# Substitutions in a nanobody directed at a bacterial sulfurtransferase

The starting design was a nanobody set against a largely helical face of a sulfurtransferase from Gammaproteobacteria.

Target sequence: MLNSVLEVNENSIRIDHEGYLLEPSDWDRDVAQAIANKEGIEMTDDVWEVVMFVRDHFDVNQCIPEHRRLLQALRKKYGKEKATRRYIYDMFPYGYGQQACKIAGMRVPLKLLLDL

Starting nanobody: QVQLVESGGGLVQPGGSLRLSCAASRSIKDPYSVGWYRQAPGKERESVASHTTLGEIYYADSVKGRFTISRDNAKNTVYLQMNSLKPEDTAVYYCTTFNYRTFERSWGQGTQVTVSS

A model of the two together, with the target as the first chain:
Amino acid sequence: MLNSVLEVNENSIRIDHEGYLLEPSDWDRDVAQAIANKEGIEMTDDVWEVVMFVRDHFDVNQCIPEHRRLLQALRKKYGKEKATRRYIYDMFPYGYGQQACKIAGMRVPLKLLLDL
Amino acid sequence: QVQLVESGGGLVQPGGSLRLSCAASRSIKDPYSVGWYRQAPGKERESVASHTTLGEIYYADSVKGRFTISRDNAKNTVYLQMNSLKPEDTAVYYCTTFNYRTFERSWGQGTQVTVSS
């Protein structure tokens, strides 16, 4: 398996060949930003909120939150305007299950990669 | 930086109830998540309950159904209602906030909860 590195604050952070963080304890805000840059994603406040939703959910449940749970949370806080699949795709063009989880420093189960 | 002051701890009999309060020195609305941790003697600090920025509420399995976290944003206060208390709940309880924009975490000084006959 070919691993590579992500340069963050003059540190080399290990990632796998798909760009996923190898060591969970290496994650911090700067690592997340560097992954987002590599993914071509602008880290707006809205994007950060979704990334932190993934991390908070994982910390408690040890699993990745399903797309529907994210939409329900967004609807409750912001109403229907931010609770659409289109809004999520605009933030993560290659998929919530891949990109949000990668930036959050979490690996997504293969099943969720197919559940766009 | 948010300063946090817990209150409401004390000695209570098994099966009893306590309500912990945590007063924050400033607004704890967006972008703060809030939570409660506890630490029993000789053990590591553990998460008890959290209330995220998107409104999700999480509980440790050991307290589900017995503890309820809430917050009053107008008063900048977080609560932990603890019912059906057990000796195993004896610990110092800490209020915490996390700012998801700055990645700063703040802790209170802690309040002792003792559940004993």
């Amino acid at each position: 398996m070919l691993n590579s590195v992500l340069e963050v604050n003059e540190n080399s952070i290990r990632i796998d060949h798909e760009g996923y963080l190898l060591e969970p304890s290496d994650w911090d805000r700067d690592v997340a930003q560097a992954i987002a840059n590599k993914e071509g994603i602008e880290m707006t406040d809205d994007v950060w909120e979704v990334v932190m939703f993934v991390r908070d959910h994982f910390d408690v449940n040890q699993c990745i939150p399903e797309h529907r749970r994210l939409l329900q949370a967004l609807r409750k806080k912001y109403g229907k305007e931010k609770a659409t699949r289109r809004y999520i795709y605009d933030m993560f063009p290659y998929g919530y299950g891949q990109q949000a989880c990668k930036i959050a420093g979490m690996r997504v189960p293969l099943k969720l990669l197919l559940d766009l | 930086q948010v300063q946090l002051v817990e209150s409401g701890g004390g000695l209570v009999q098994p099966g009893g109830s306590l309500r912990l309060s945590c007063a924050a020195s400033r607004s704890i609305k967006d972008p703060y998540s809030v939570g409660w941790y506890r630490q029993a003697p000789g053990k590591e600090r553990e998460s008890v309950a959290s209330h995220t920025t998107l409104g999700e509420i999480y509980y440790a399995d050991s307290v589900k159904g017995r503890f309820t976290i809430s917050r009053d944003n107008a008063k900048n206060t977080v609560y932990l209602q603890m019912n059906s208390l057990k000796p195993e709940d004896t610990a110092v309880y800490y209020c915490t906030t996390f700012n998801y924009r700055t990645f700063e975490r703040s802790w209170g000084q802690g309040t002792q909860v003792t559940v004993s006959s």

Residues are numbered sequentially along each chain, not by an antibody scheme. All structures, and all gains, losses and neutral effects, were computed rather than measured.

The nanobody's CDR2 loop lay along the target's Phe53, Asp56 and His57, and reached toward Ala73 and Leu74. CDR3 covered the target's Trp27, Trp48 and Met52, while Asp30 of CDR1 paired with the target's Lys77. Each variant was made from the reference, the best design up to that point, and compared with it.

## 1. Thr52 to Leu

The nanobody's Thr52 packed against the target's Asp56. Substituting Leu gave a large predicted gain, and this variant became the reference.

Leu52 touched the same residue, but its neighbour Thr53 gave up a backbone hydrogen bond to the target's Lys77 and settled against Glu49, Met52 and Phe53. The nanobody's Tyr58 lost its packing on the target's Asp56. The benefit probably came from a reseating of CDR2.

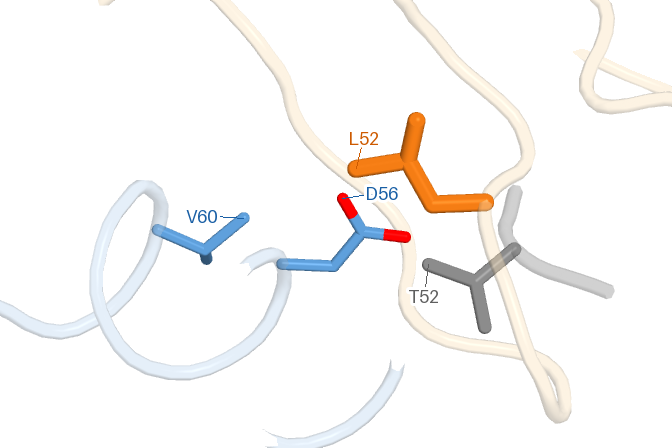
Thr52 to Leu beside the target's Asp56 and Val60, with the old side chain gray, the new one orange and target residues blue. Each close-up shows one of several predicted models, with close polar atoms joined by dashes; the description keeps to bonds found in a majority of the models.

## 2. Leu52 to Ile

Leu52, resting on the target's Asp56, was exchanged for its isomer Ile. The variant was a poorer predicted binder.

Ile52 touched both Asp56 and His57 of the target, so lost contact does not explain the result. Like Thr, Ile branches next to the backbone, which may suit this loop less well.

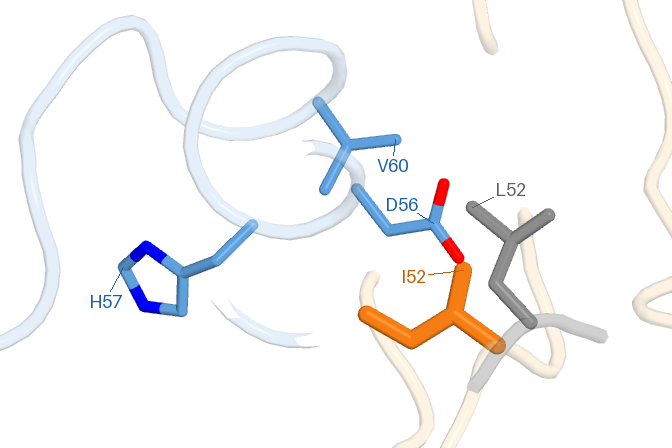
Leu52 to Ile, with the target's Asp56, His57 and Val60.

## 3. Tyr100 to Leu

In CDR3, Tyr100 packed on the target's Glu49 and Met52. With Leu in its place, the modelled interface deteriorated.

Leu100 reached only Met52. The longer aromatic side chain seemed better able to span both target residues.

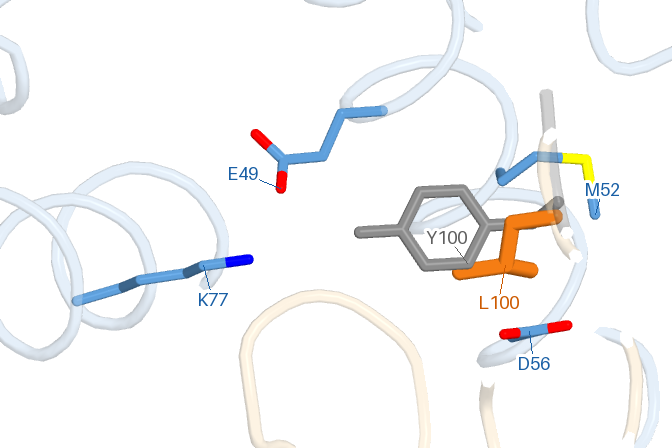
Tyr100 to Leu, with the target's Glu49, Met52, Asp56 and Lys77.

## 4. Thr53 to His

Thr53 packed against the target's Glu49, Met52 and Phe53, and hydrogen-bonded to Asp56 through both backbone and side chain. Changing it to His was expected to reduce affinity sharply.

No reliable binding arrangement emerged. An imidazole ring was probably too bulky for a space that suited a small hydroxyl-bearing residue.

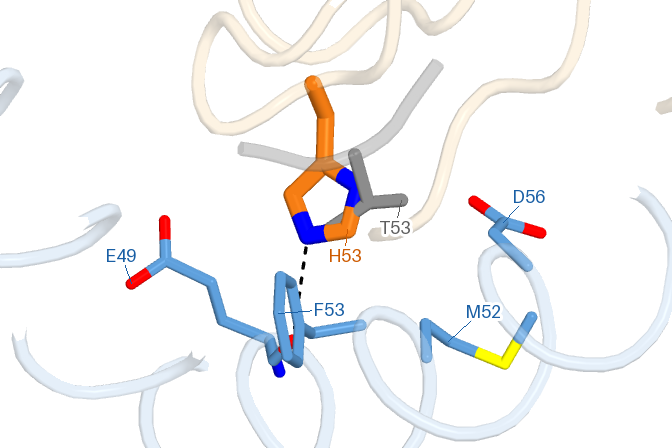
Thr53 to His, with the target's Glu49, Met52, Phe53 and Asp56.

## 5. Leu54 to Thr

Leu54 sat in a pocket lined by the target's Glu49, Phe53, Ala73, Leu74 and Lys77. Substituting Thr produced a large predicted loss.

The nanobody could no longer be placed with confidence. Shorter and more polar, Thr would presumably leave this mostly nonpolar pocket underfilled.

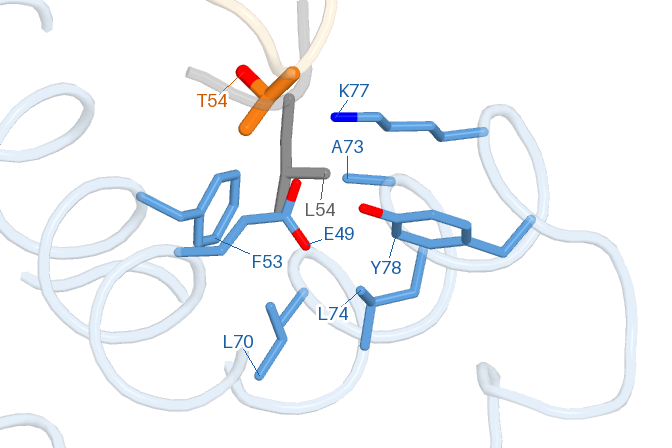
Leu54 to Thr laid onto the reference pose, with target residues including Phe53, Ala73, Leu74 and Lys77.

## 6. Asp30 to Ser and Leu54 to Phe

Asp30 formed a salt bridge with the target's Lys77 while lying near the like-charged Glu49. It became Ser, and the pocket residue Leu54 became Phe. The result was a much poorer predicted binder.

Its position on the target was uncertain. Phe may have overfilled the pocket and Ser could not supply the salt bridge, but the two effects cannot be separated.

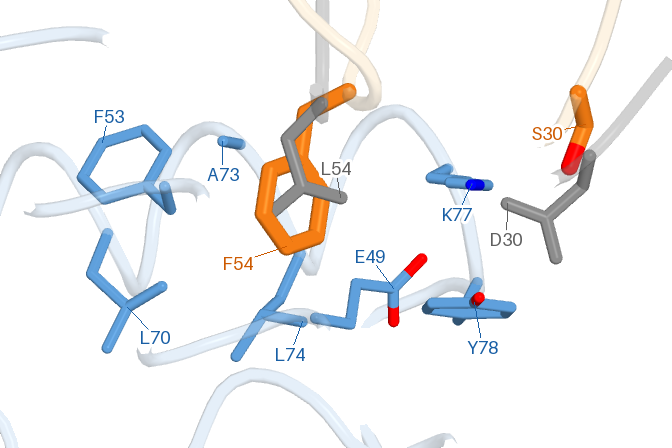
Asp30 to Ser and Leu54 to Phe, with target residues including Glu49, Phe53, Leu74 and Lys77.

## 7. Tyr58 to Asn

Tyr58 only grazed the target's Val60 in the reference. When it became Asn, the modelled interface deteriorated greatly.

Asn58 packed on the target's Val60 and hydrogen-bonded to His57 and Arg69. Elsewhere in CDR2, Thr53 gained a hydrogen bond to the target's Glu49 but lost its packing on Glu49, Met52 and Phe53. The new polar contacts may have drawn the loop out of a better seat.

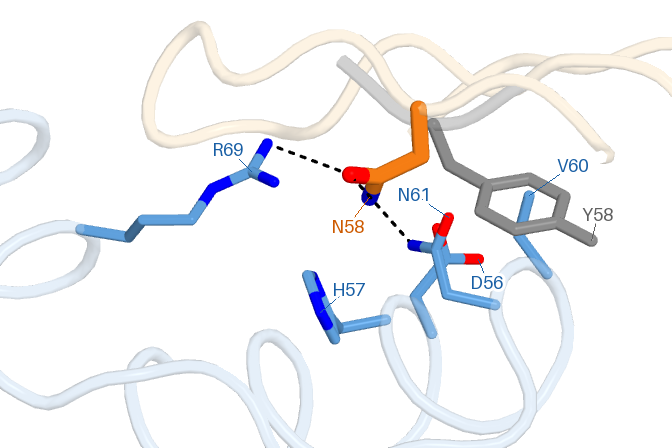
Tyr58 to Asn, with the earlier nanobody laid onto the new pose near the target's His57, Val60 and Arg69.

## 8. Leu54 to Pro

Leu54, lodged between the target's Phe53 and Leu74, was replaced by Pro. A large predicted loss followed.

The model gave no dependable pose. Pro lacks the reach of Leu and restricts the backbone, and either property could have unseated the loop.

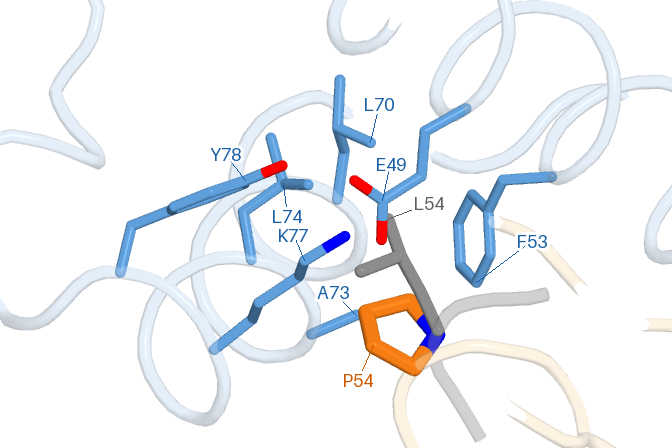
Leu54 to Pro, with target residues including Phe53, Ala73, Leu74 and Lys77.

## 9. Arg101 to Leu and Phe103 to Leu

Arg101 made a salt bridge with the target's Asp45 and a backbone hydrogen bond to Arg29. Phe103 packed on the target's Trp27, Arg29, Trp48 and Met52. Changing both to Leu left predicted affinity essentially unchanged, and the reference was retained.

Leu101 lost the salt bridge but kept the backbone bond, and packed on the target's Asp45 and Trp48. Leu103 kept the same partners as Phe. Nonpolar packing apparently sufficed, although a gain at one position could have masked a loss at the other.

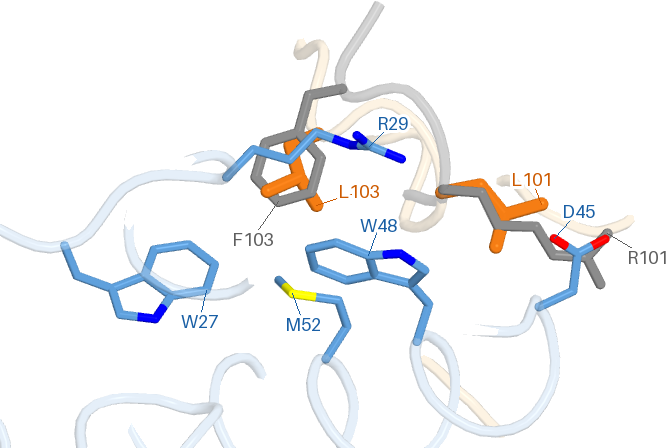
Arg101 to Leu and Phe103 to Leu, with the target's Trp27, Arg29, Asp45, Trp48 and Met52.

## 10. Thr53 to Lys

Thr53, hydrogen-bonded to the target's Asp56 and close against Met52 and Phe53, was changed to Lys. This was expected to reduce affinity greatly.

No convincing complex was found. Although acidic target residues lay nearby, Lys, like His, was probably too large for the site.

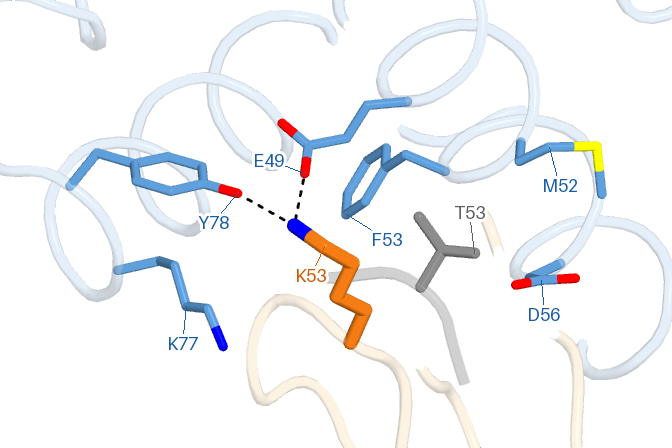
Thr53 to Lys, with target residues including Glu49, Met52, Phe53 and Asp56.

## 11. Leu54 to Ser and Phe103 to Leu

Ser replaced Leu54 in the pocket beside the target's Phe53, and Leu replaced Phe103 against the target's Trp27 and Trp48. The variant was a far poorer predicted binder.

It had no well-defined pose. Ser54 is the likelier cause, since Leu103 had been tolerated in variant 9 and Thr or Pro alone at position 54 had each given a large predicted loss.

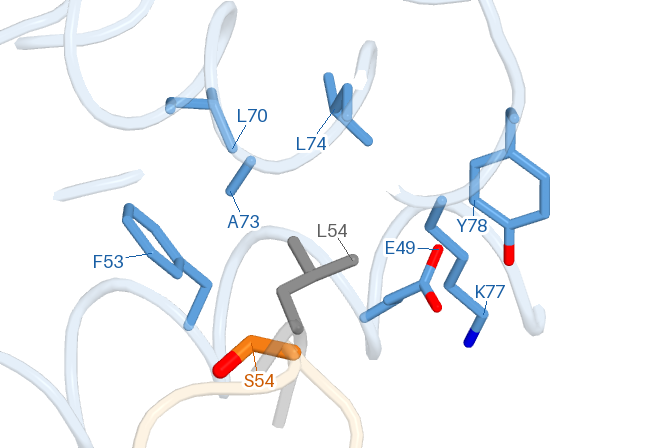
Leu54 to Ser laid onto the reference pose, with target residues including Phe53, Ala73 and Leu74.

## 12. Arg101 to Met

Arg101, the salt-bridge partner of the target's Asp45, was changed to Met. The modelled interface improved, and this variant became the reference.

Met101 kept the backbone hydrogen bond to the target's Arg29 and packed on Asp45 and Trp48, as Leu101 had. Covering the tryptophan with a flexible nonpolar chain was apparently worth more than the salt bridge, whose charges would compete with water.

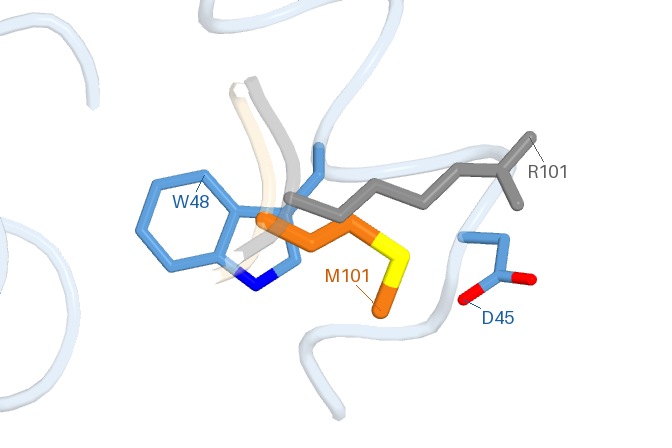
Arg101 to Met, with the target's Asp45 and Trp48.

## 13. Tyr100 to Asp and Thr102 to Ile

Tyr100 lay on the target's Glu49 and Met52, whereas Thr102 only brushed Arg29. Replacing them with Asp and Ile, respectively, brought a large predicted loss.

The binding arrangement became unreliable. Asp100 would remove aromatic packing and put a negative charge near the target's Glu49, though a contribution from Ile102 cannot be excluded.

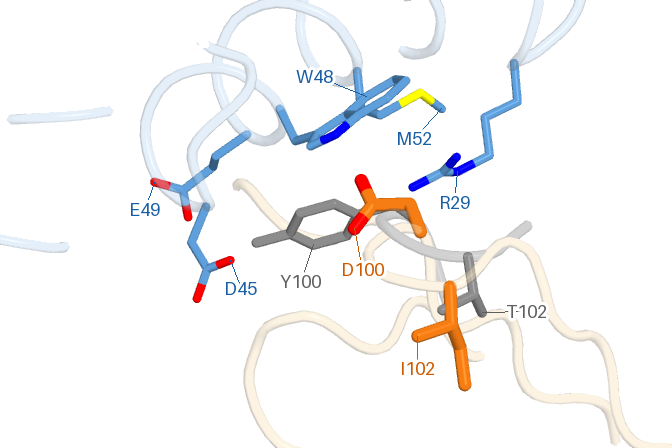
Tyr100 to Asp and Thr102 to Ile laid onto the reference pose, with target residues including Arg29, Glu49 and Met52.

## 14. Phe103 to Gly

Phe103 covered the target's Trp27, Arg29, Trp48 and Met52. With Gly there, the modelled interface deteriorated severely.

Gly103 made only glancing contact with the target's Arg29. Tyr100 gained a hydrogen bond to the target's Glu49, but this evidently could not make up for uncovering the hydrophobic patch.

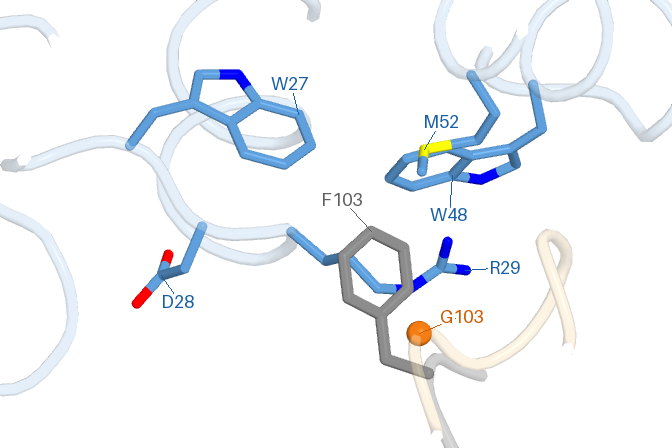
Phe103 to Gly, with target residues including Trp27, Arg29, Trp48 and Met52.

## 15. Glu56 to Leu and Tyr58 to Lys

The nanobody's Glu56 packed on the target's Phe53 and His57 and hydrogen-bonded to His57 and Asn61, while Tyr58 scarcely reached Val60. They became Leu and Lys, respectively. The pair was expected to enhance affinity and was carried into the reference.

Leu56 packed on the target's Phe53, Asp56 and His57. Lys58 packed on the target's Asp59 and Val60, forming a salt bridge with Asp59 and a hydrogen bond to its backbone. Tyr100 also gained a hydrogen bond to the target's Glu49. Trading a negative charge for a positive one plausibly suited this acidic stretch, but neither substitution was tested alone.

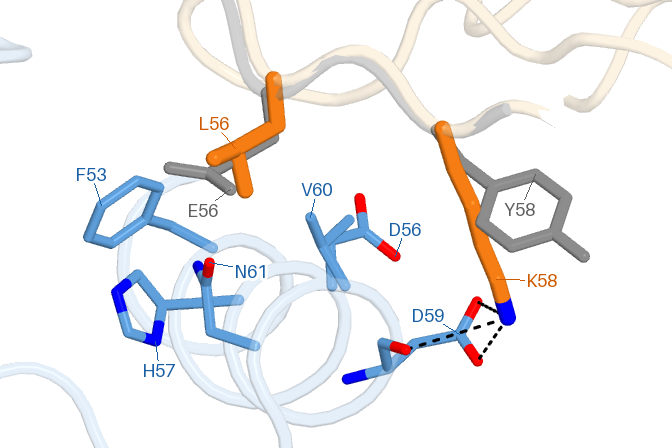
Glu56 to Leu and Tyr58 to Lys, with target residues including Phe53, Asp56, His57, Asp59 and Val60.

## 16. Phe103 to Gly

In the new reference, Phe103 still rested on the target's Trp27, Arg29, Trp48 and Met52. Substituting Gly gave a predicted loss, though a smaller one than before.

Gly103 again only skimmed the target's Arg29. Tyr100 exchanged its hydrogen bond to the target's Glu49 for a backbone bond to Arg29. The revised CDR2 may have cushioned the loss of packing.

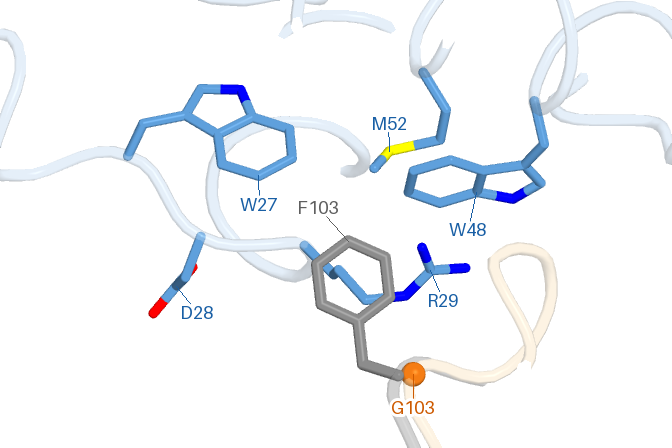
Phe103 to Gly, with the target's Trp27, Asp28, Arg29, Trp48 and Met52.

## 17. Asp30 to Tyr

Asp30, paired with the target's Lys77 but close to Glu49, was changed to Tyr. The variant was a poorer predicted binder.

Tyr30 packed on the target's Glu49 and hydrogen-bonded to the backbone of Asp45 and Glu49. The salt bridge disappeared, however. Tyr100 shifted from the target's Glu49 toward Asp56, and Phe103 lost contact with the target's Met52. These costs probably outweighed the relief of charge repulsion.

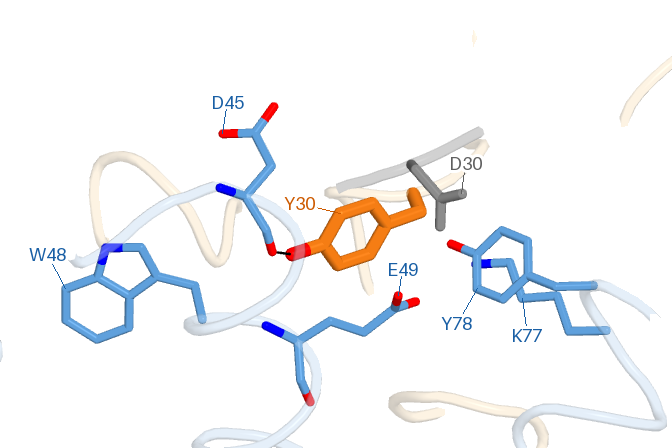
Asp30 to Tyr, with target residues including Asp45, Glu49 and Lys77.

## What the predictions favor

The best design was variant 15, which carried Thr52 to Leu, Glu56 to Leu, Tyr58 to Lys and Arg101 to Met. It was a far better predicted binder than the starting nanobody, with a confidently modelled interface.

Final nanobody: QVQLVESGGGLVQPGGSLRLSCAASRSIKDPYSVGWYRQAPGKERESVASHLTLGLIKYADSVKGRFTISRDNAKNTVYLQMNSLKPEDTAVYYCTTFNYMTFERSWGQGTQVTVSS

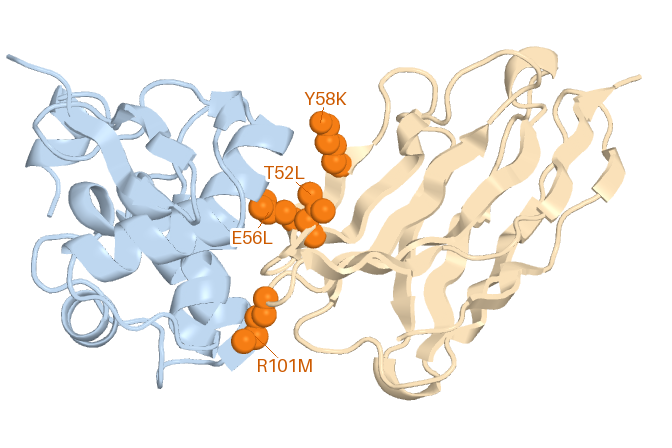
The final complex, with the target pale blue, the nanobody pale orange and side chains that differ from the start as orange spheres.

In CDR2, the predictions favored Leu54 in the target's pocket around Phe53 and Leu74, and a small Thr53 bonded to the target's Asp56. Position 52 preferred Leu to β-branched residues. Nonpolar Leu56 and positive Lys58, facing the target's Asp59, were favored as a pair.

In CDR3, they favored Tyr100 across the target's Glu49 and Met52, Met101 against Trp48, and a sizeable hydrophobic residue at 103 over Trp27 and Trp48. In CDR1, Asp30 was worth keeping opposite the target's Lys77.

They argued against bulk at nanobody position 53, short or polar residues at 54, Asn at 58, shorter side chains at 100 and Gly at 103. Added hydrogen bonds did not appear to compensate when close packing was lost.